# A minibinder for a YagK/YfjJ domain protein

The target is a YagK/YfjJ domain-containing protein from *Vibrio parahaemolyticus*, and the sequence used may represent just one domain. Its binding site consists of a helix, neighboring strands, the amino terminus and a stretch near the carboxyl end.

Target sequence: MLSYYSKVTAVLVQLHQAQSTEDNKLLTRMIQKLKGKLKKHYKCEIGYFWVREQDKAESHHYHMVIMLNGHKCQQSTLVDKVVQEAWQSIHPDNFSFRVRNRIYRIHRNGNGHELRALRMRLSYMAKKEGKTEFSNYINVFRYSRLKNSAQ

Starting binder, 68 residues: SIEEKIYNDLKAPLVAAFLDAIFLPSKENVKAYRKAYVALRDYAKKYGFDIDLSGFKRTLEKLEKEYN

A model of the two together, with the target as the first chain:
Amino acid sequence: MLSYYSKVTAVLVQLHQAQSTEDNKLLTRMIQKLKGKLKKHYKCEIGYFWVREQDKAESHHYHMVIMLNGHKCQQSTLVDKVVQEAWQSIHPDNFSFRVRNRIYRIHRNGNGHELRALRMRLSYMAKKEGKTEFSNYINVFRYSRLKNSAQ
Amino acid sequence: SIEEKIYNDLKAPLVAAFLDAIFLPSKENVKAYRKAYVALRDYAKKYGFDIDLSGFKRTLEKLEKEYN
Repeated sequence: MLSYYSKVTAVLVQLHQAQSTEDNKLLTRMIQKLKGKLKKHYKCEIGYFWVREQDKAESHHYHMVIMLNGHKCQQSTLVDKVVQEAWQSIHPDNFSFRVRNRIYRIHRNGNGHELRALRMRLSYMAKKEGKTEFSNYINVFRYSRLKNSAQ
Repeated sequence: SIEEKIYNDLKAPLVAAFLDAIFLPSKENVKAYRKAYVALRDYAKKYGFDIDLSGFKRTLEKLEKEYN
């Protein structure tokens, strides 16, 4: 993302899936809707990364970061709304949570504090969620190399 | 088990190297990303842990074409 944009806004969300599934196809479908809406509004490439929590009951959760061009998006309000709407469109009992310290503003030539904080948080989430049951990671950066070449 | 603990402990270095390579791409950071990817991949294969690393692999290969 930073190789393509000088400023990135990263928004963390936690997603509740009302009924647990073995695969992650419902989340993949939600992400396509989310990307479509965010691309239409912000006119930029949308990056994302997610980790699935180990299932502990009939439901499960995801931790997801959504990354956008920071020159076009400085606040999370619309992102939060679109996430909630997209997730509920899959199932009405799905919902998203606002988590503490969920917005990271990463600057190409910045001091690195925001990137280091995001790195630590996502690394911990990946380690923690793997300790009870194994989860698949899906690299969801769909940003094309054509965008990198234009810069 | 100790094997499971080590397997889970290898996930965090992979995520960290991946984020460093994406946000601060360089030959050095891409090499570190490959090292962390290989470590988890090989450990999982050796001890029979099932993990889908295809997304990390695709991103790594794209970065290697651009920064190697």

All structures and binding effects described here were computed, not measured. Each variant carried one binder mutation and was compared with the reference, the best design up to that point.

## The first helix

The K11→D mutation replaced a lysine that only grazed target A126, G130 and F134. It was predicted to impair binding severely and was discarded. No reliable binding mode emerged, perhaps because a short, acidic side chain could not reach along the surface as lysine did.

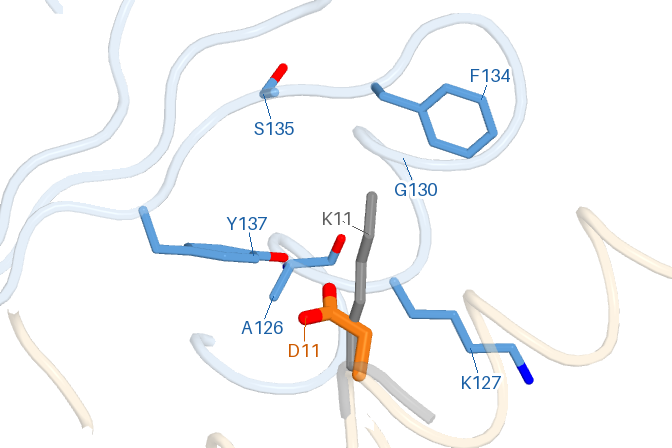
K11→D laid onto the reference pose near target A126, G130 and F134, with the old side chain gray, the new one orange and target residues blue. These views use one predicted model apiece and draw its polar contacts as dashes; only those that persist from model to model count as bonds in the text.

F18→V shrank an aromatic side chain that rested on target F49 and N139. The prediction was essentially unchanged, so the reference stayed. The binder shifted, leaving valine in faint contact with target Y137. The ring's packing apparently mattered little in the starting design.

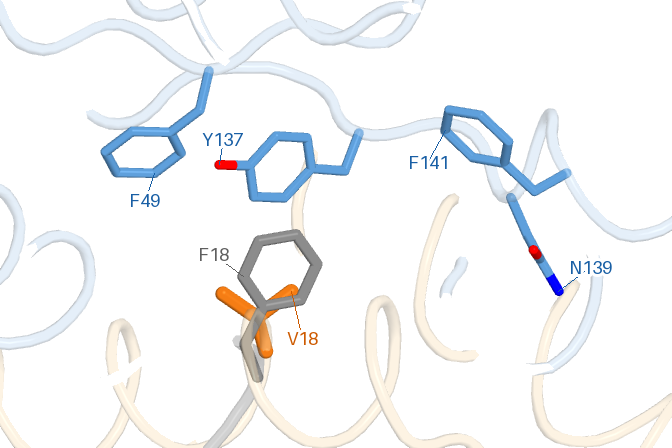
F18→V with target F49, Y137, N139 and F141.

Binder L19 lay against R119 and L122 of the target helix. The L19→Q variant came out behind in the prediction and was dropped. It had no dependable pose, which suggests that a polar amide was a poor substitute against leucine and the hydrocarbon stem of arginine.

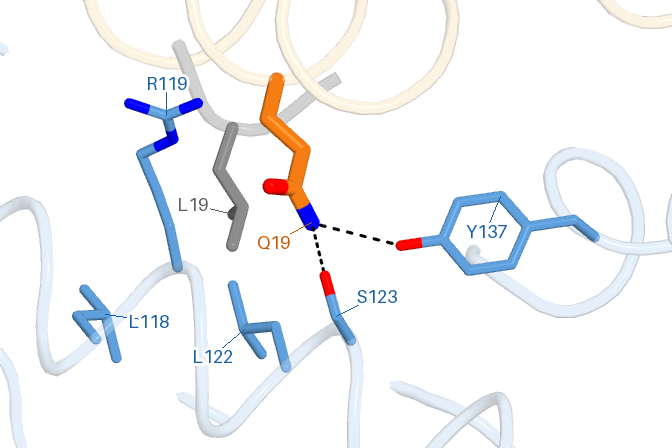
L19→Q with target L118, R119 and L122.

D20→Q neutralized an aspartate that packed against target R119 and formed a salt bridge with it. The calculation favored this variant, which became the reference. Glutamine retained the packing and hydrogen-bonded to R119. As the pose adjusted, binder A16 traded packing on R119 for a backbone hydrogen bond to it, and binder F56 left target Y137. The longer, neutral side chain may have let the helix settle more comfortably around the arginine.

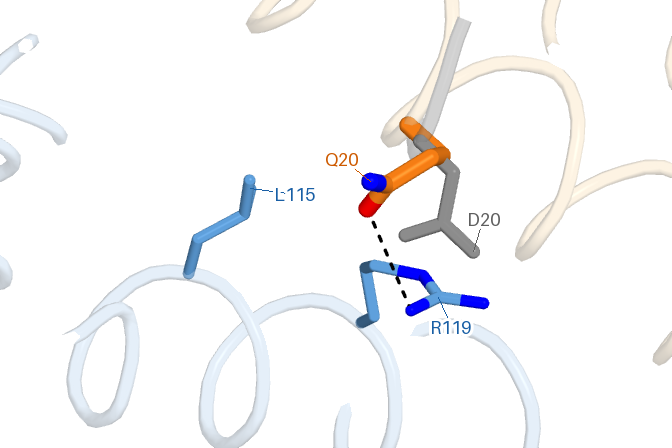
D20→Q with target L115 and R119.

## The end of the first helix and its surroundings

Binder F23 sat among target M1, L2, V8, M67, I106, L115 and L118. F23→T was strongly disfavored by the calculation and was not kept. The complex could no longer be modelled with confidence, probably because a small, partly polar threonine could not fill this hydrophobic pocket.

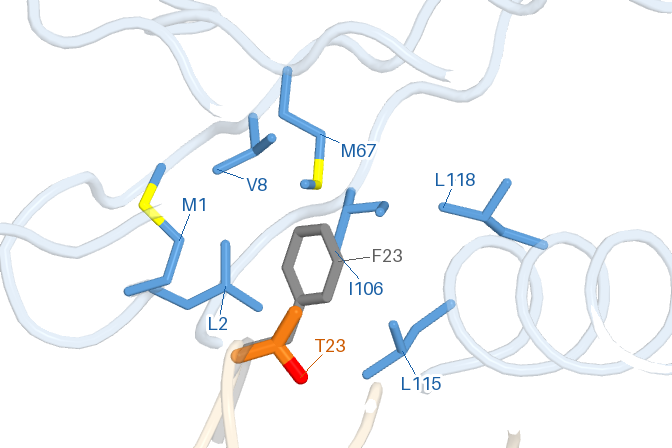
F23→T with target M1, L2, V8, M67, I106, L115 and L118.

One turn back, L19→E put an acid in place of the leucine lying on target R119 and L122. It came out far behind in the prediction and was rejected. No convincing pose was found. Although glutamate can pair with arginine, burying its charge beside L122 would presumably cost more than such a pair returned.

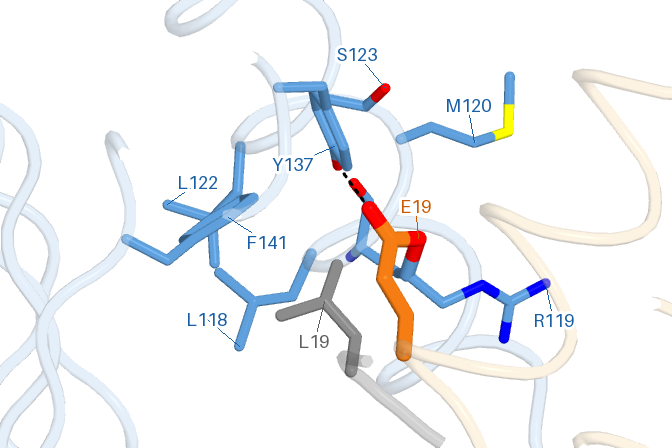
L19→E with target R119, L122 and S123.

E28→K reversed a charge in the binder's second helix, where the glutamate made no persistent contact with the target. The mutation was predicted to improve binding and joined D20→Q in the reference. Lysine made no lasting contact either, so the contacts do not explain the gain. An effect on the binder's own helices is one possibility.

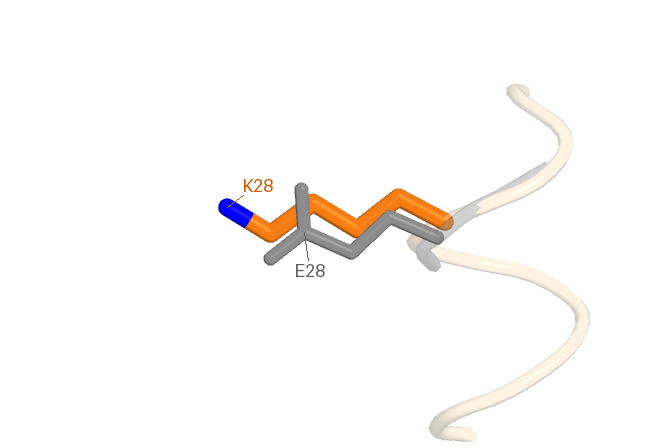
E28→K, with no target residue close enough to be drawn.

## The face along the target helix

L19→Y exchanged the leucine on target R119 and L122 for an aromatic residue. The calculation disfavored it heavily, and leucine was retained. The variant lacked a credible pose, as might be expected if the rigid ring and its hydroxyl did not fit between the helices.

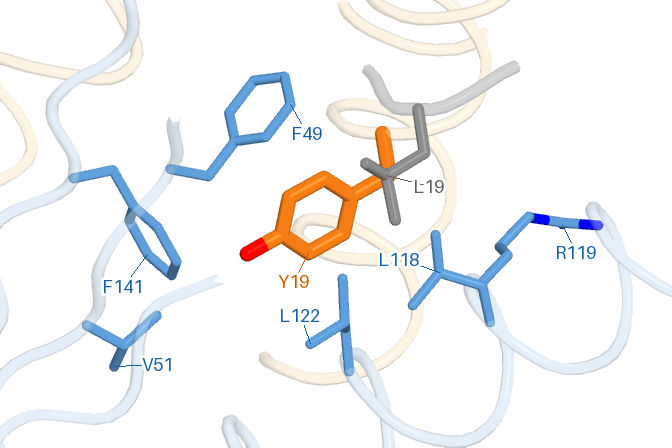
L19→Y with target F49, L118, R119 and L122.

Binder A12 packed against target S123 and hydrogen-bonded to it through the backbone. A12→T was predicted to impair binding greatly and was set aside. Threonine only brushed target S123 and K127, and the binder moved, bringing its N8 into a hydrogen bond with the backbone of target K128 and its V15 onto target A126. A branch so near the backbone probably prevented the close approach that alanine allowed.

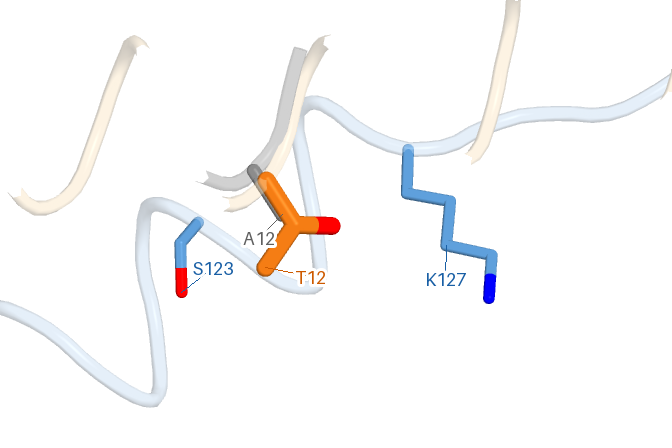
A12→T with target S123 and K127.

N8→D added a negative charge where asparagine made only glancing contact with target K127 and G130. This variant fell behind in the prediction and was not adopted. Aspartate skimmed K127 without forming a salt bridge, so the charge apparently found no useful partner, though such light contacts say little about the cause.

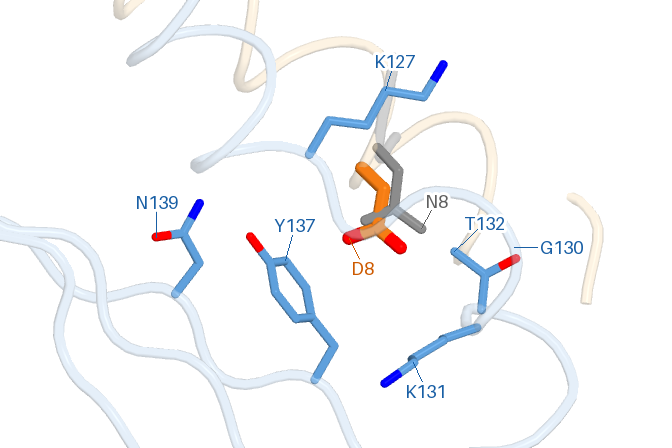
N8→D with target K127, G130 and K131.

## The third helix and the first helix beside it

In the binder's third helix, F56→N replaced a ring that packed on target F49. A large loss of binding was predicted, and the reference stood. Asparagine lay against target F141 in a shifted pose. Binder I22, F23 and P25 lost their contacts with target M67, L118 and S3, respectively, suggesting that the ring had helped position the whole binder.

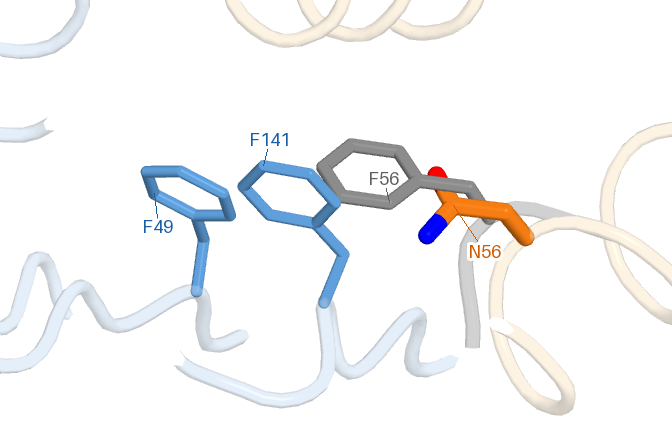
F56→N with target F49 and F141.

A12→E placed a long, acidic side chain at the alanine that packed on and backbone-bonded to target S123. The calculation disfavored it, and alanine stayed. Glutamate packed on target S123 and K127 and formed a salt bridge with K127, but the backbone hydrogen bond disappeared. Both substitutions at this position thus pointed to a need for close approach, with glutamate's flexibility and charge perhaps softening the penalty.

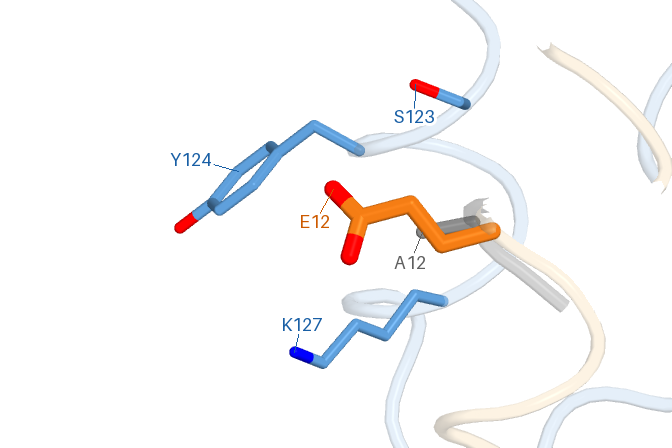
A12→E with target S123, Y124 and K127.

T59→V swapped a hydroxyl for a methyl group on a third-helix residue that had no consistent target contact. The variant came out ahead in the prediction and became the reference. Valine packed on target I138, and the pose shifted so that binder F18 also reached I138, binder A12 met target K127, and binder I22 met target V140. In exchange, I22 left target M67 and binder P25 left target S3. A nonpolar group of the same shape as threonine probably completed a hydrophobic patch around I138.

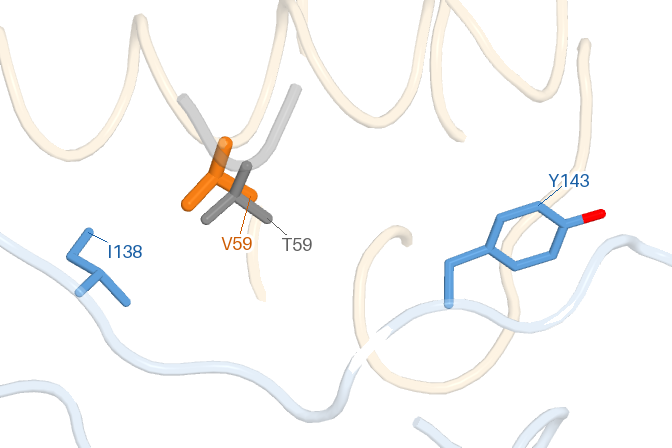
T59→V with target I138 and Y143.

## Around target R119 and the pocket

Q20→D restored the original aspartate in place of the glutamine that packed on and hydrogen-bonded to target R119. The reversal was predicted to impair binding, so glutamine remained. The salt bridge returned, but binder A16 lost its backbone hydrogen bond to R119 and binder V15 lost contact with target F49. In both comparisons, the fit of the surrounding helix seemed to count for more than the charge pair.

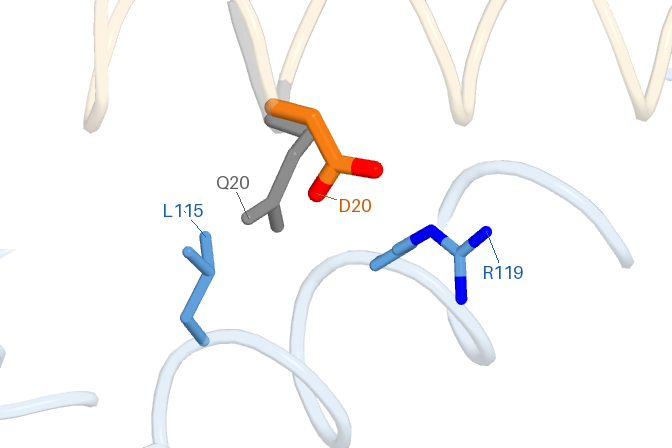
Q20→D with target L115 and R119.

L19→Y was tested again in the updated reference, where leucine still lay on target R119 and L122. It finished far behind in the prediction and was discarded. Once more there was no trustworthy pose, so the changes brought by T59→V had apparently made no room for tyrosine.

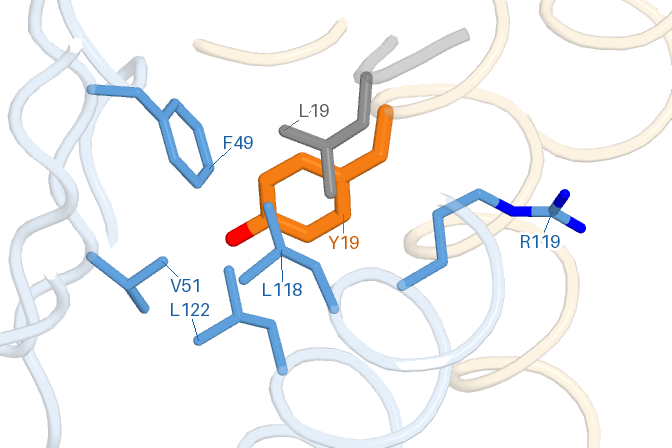
L19→Y with target F49, V51, R119 and L122.

F23→H changed the ring lodged among target M1, L2, V8, M67, I106, L115 and L118, at a position now also joined to L2 by a hydrogen bond between backbones. The calculation strongly disfavored it, and phenylalanine was kept. As with threonine, the binder could not be placed reliably. Histidine is aromatic but smaller and more polar, so a ring alone did not appear to satisfy the pocket.

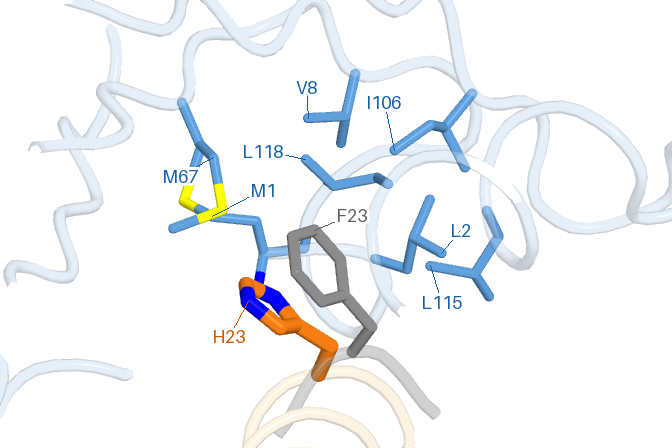
F23→H with target M1, L2, V8, M67, I106, L115 and L118.

L19→A trimmed the leucine on target R119 and L122 to a methyl group. This was predicted to impair binding sharply and was not carried forward. Alanine scarcely reached either residue, while binder I22 lost its packing on target V140 and binder G55 its backbone hydrogen bond to target N136. Taken together, the substitutions implied that position 19 needed both leucine's size and its nonpolar character.

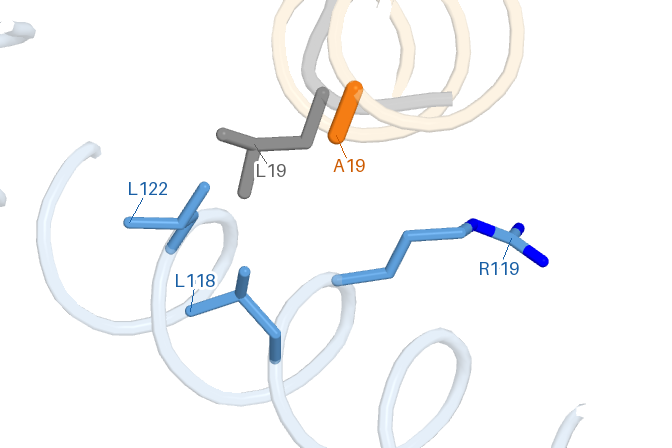
L19→A with target L118, R119 and L122.

## Beside the target loops

G55→L added a side chain where the binder's backbone hydrogen-bonded to that of target N136. The variant came out well behind in the prediction, by a large margin, and was rejected. Leucine packed on target F49, S135, N136 and I138, but the backbone bond vanished and the pose moved. Binder I22 lost its packing on target M1 and V140 and its backbone bond to M1. The added bulk probably acted as a wedge, gaining local contacts at the expense of the overall fit.

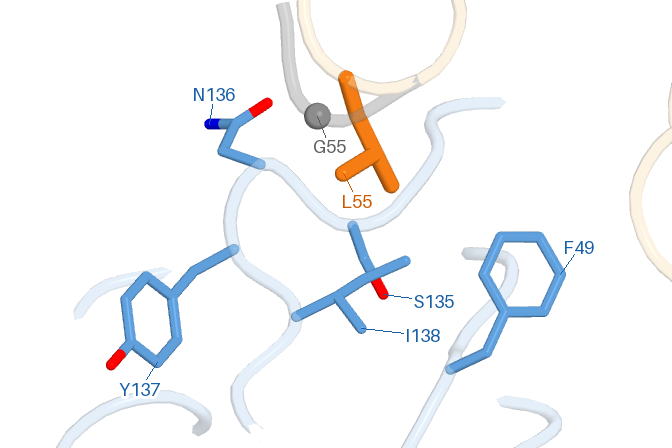
G55→L with target F49, S135, N136 and I138.

K11→R preserved the charge of a lysine that by now packed on target A126, T132 and F134 and hydrogen-bonded to T132. It was heavily disfavored by the calculation, so lysine stayed. Arginine hydrogen-bonded to the backbone of target A126, K128 and G130 and packed on A126 and G130. Binder Y7 and N8 moved onto target K127, while binder V15, F18 and I22 lost target F134, I138 and M1, respectively. The broad guanidinium group seems to have drawn the helix out of position. Since aspartate was also disfavored, lysine's slender shape probably mattered as well as its charge.

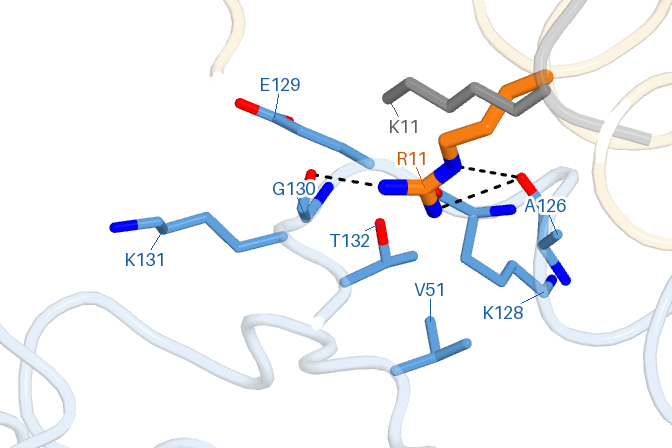
K11→R with target A126, K128, G130 and T132.

## The resulting complex

The best design was D20→Q + E28→K + T59→V. It came out far ahead of the starting binder in the prediction, and its interface was modelled with confidence.

Final sequence: SIEEKIYNDLKAPLVAAFLQAIFLPSKKNVKAYRKAYVALRDYAKKYGFDIDLSGFKRVLEKLEKEYN

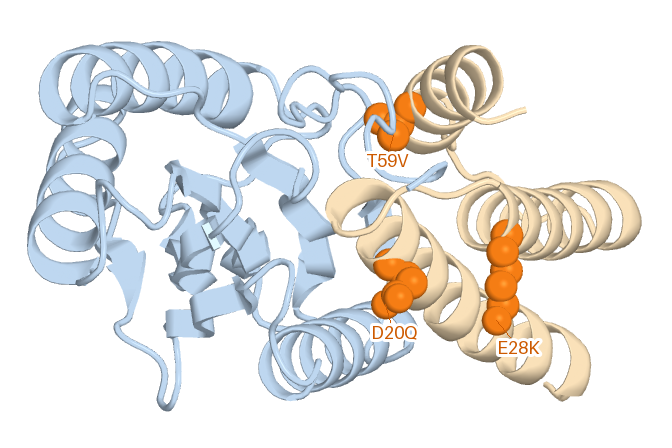
The final complex, with the target pale blue, the binder pale orange and the side chains that differ from the start as orange spheres.

## What the target wants

The predictions favored a hydrophobic core built on binder F23 in the pocket lined by target M67, I106, L115 and L118, binder L19 against target R119 and L122, and binder F56 on target F49. Smaller, polar replacements were disfavored at all three, and position 19 accepted neither alanine nor tyrosine. Valine at binder position 59 extended the nonpolar surface onto target I138. Position 18 tolerated valine, though only the starting design was tested.

Close approaches called for alanine at binder position 12, against target S123, and glycine at 55, against the backbone of target N136. Among the polar positions, the calculation preferred lysine at 11 beside target T132, glutamine at 20 beside target R119, and lysine at 28 for reasons the contacts did not reveal.

The predictions argued against placing acids at binder positions 8, 11, 12, 19 or 20 merely because target lysines and arginines were nearby. They also argued against enlarging positions 11, 12 or 55, where new contacts came at the cost of existing ones.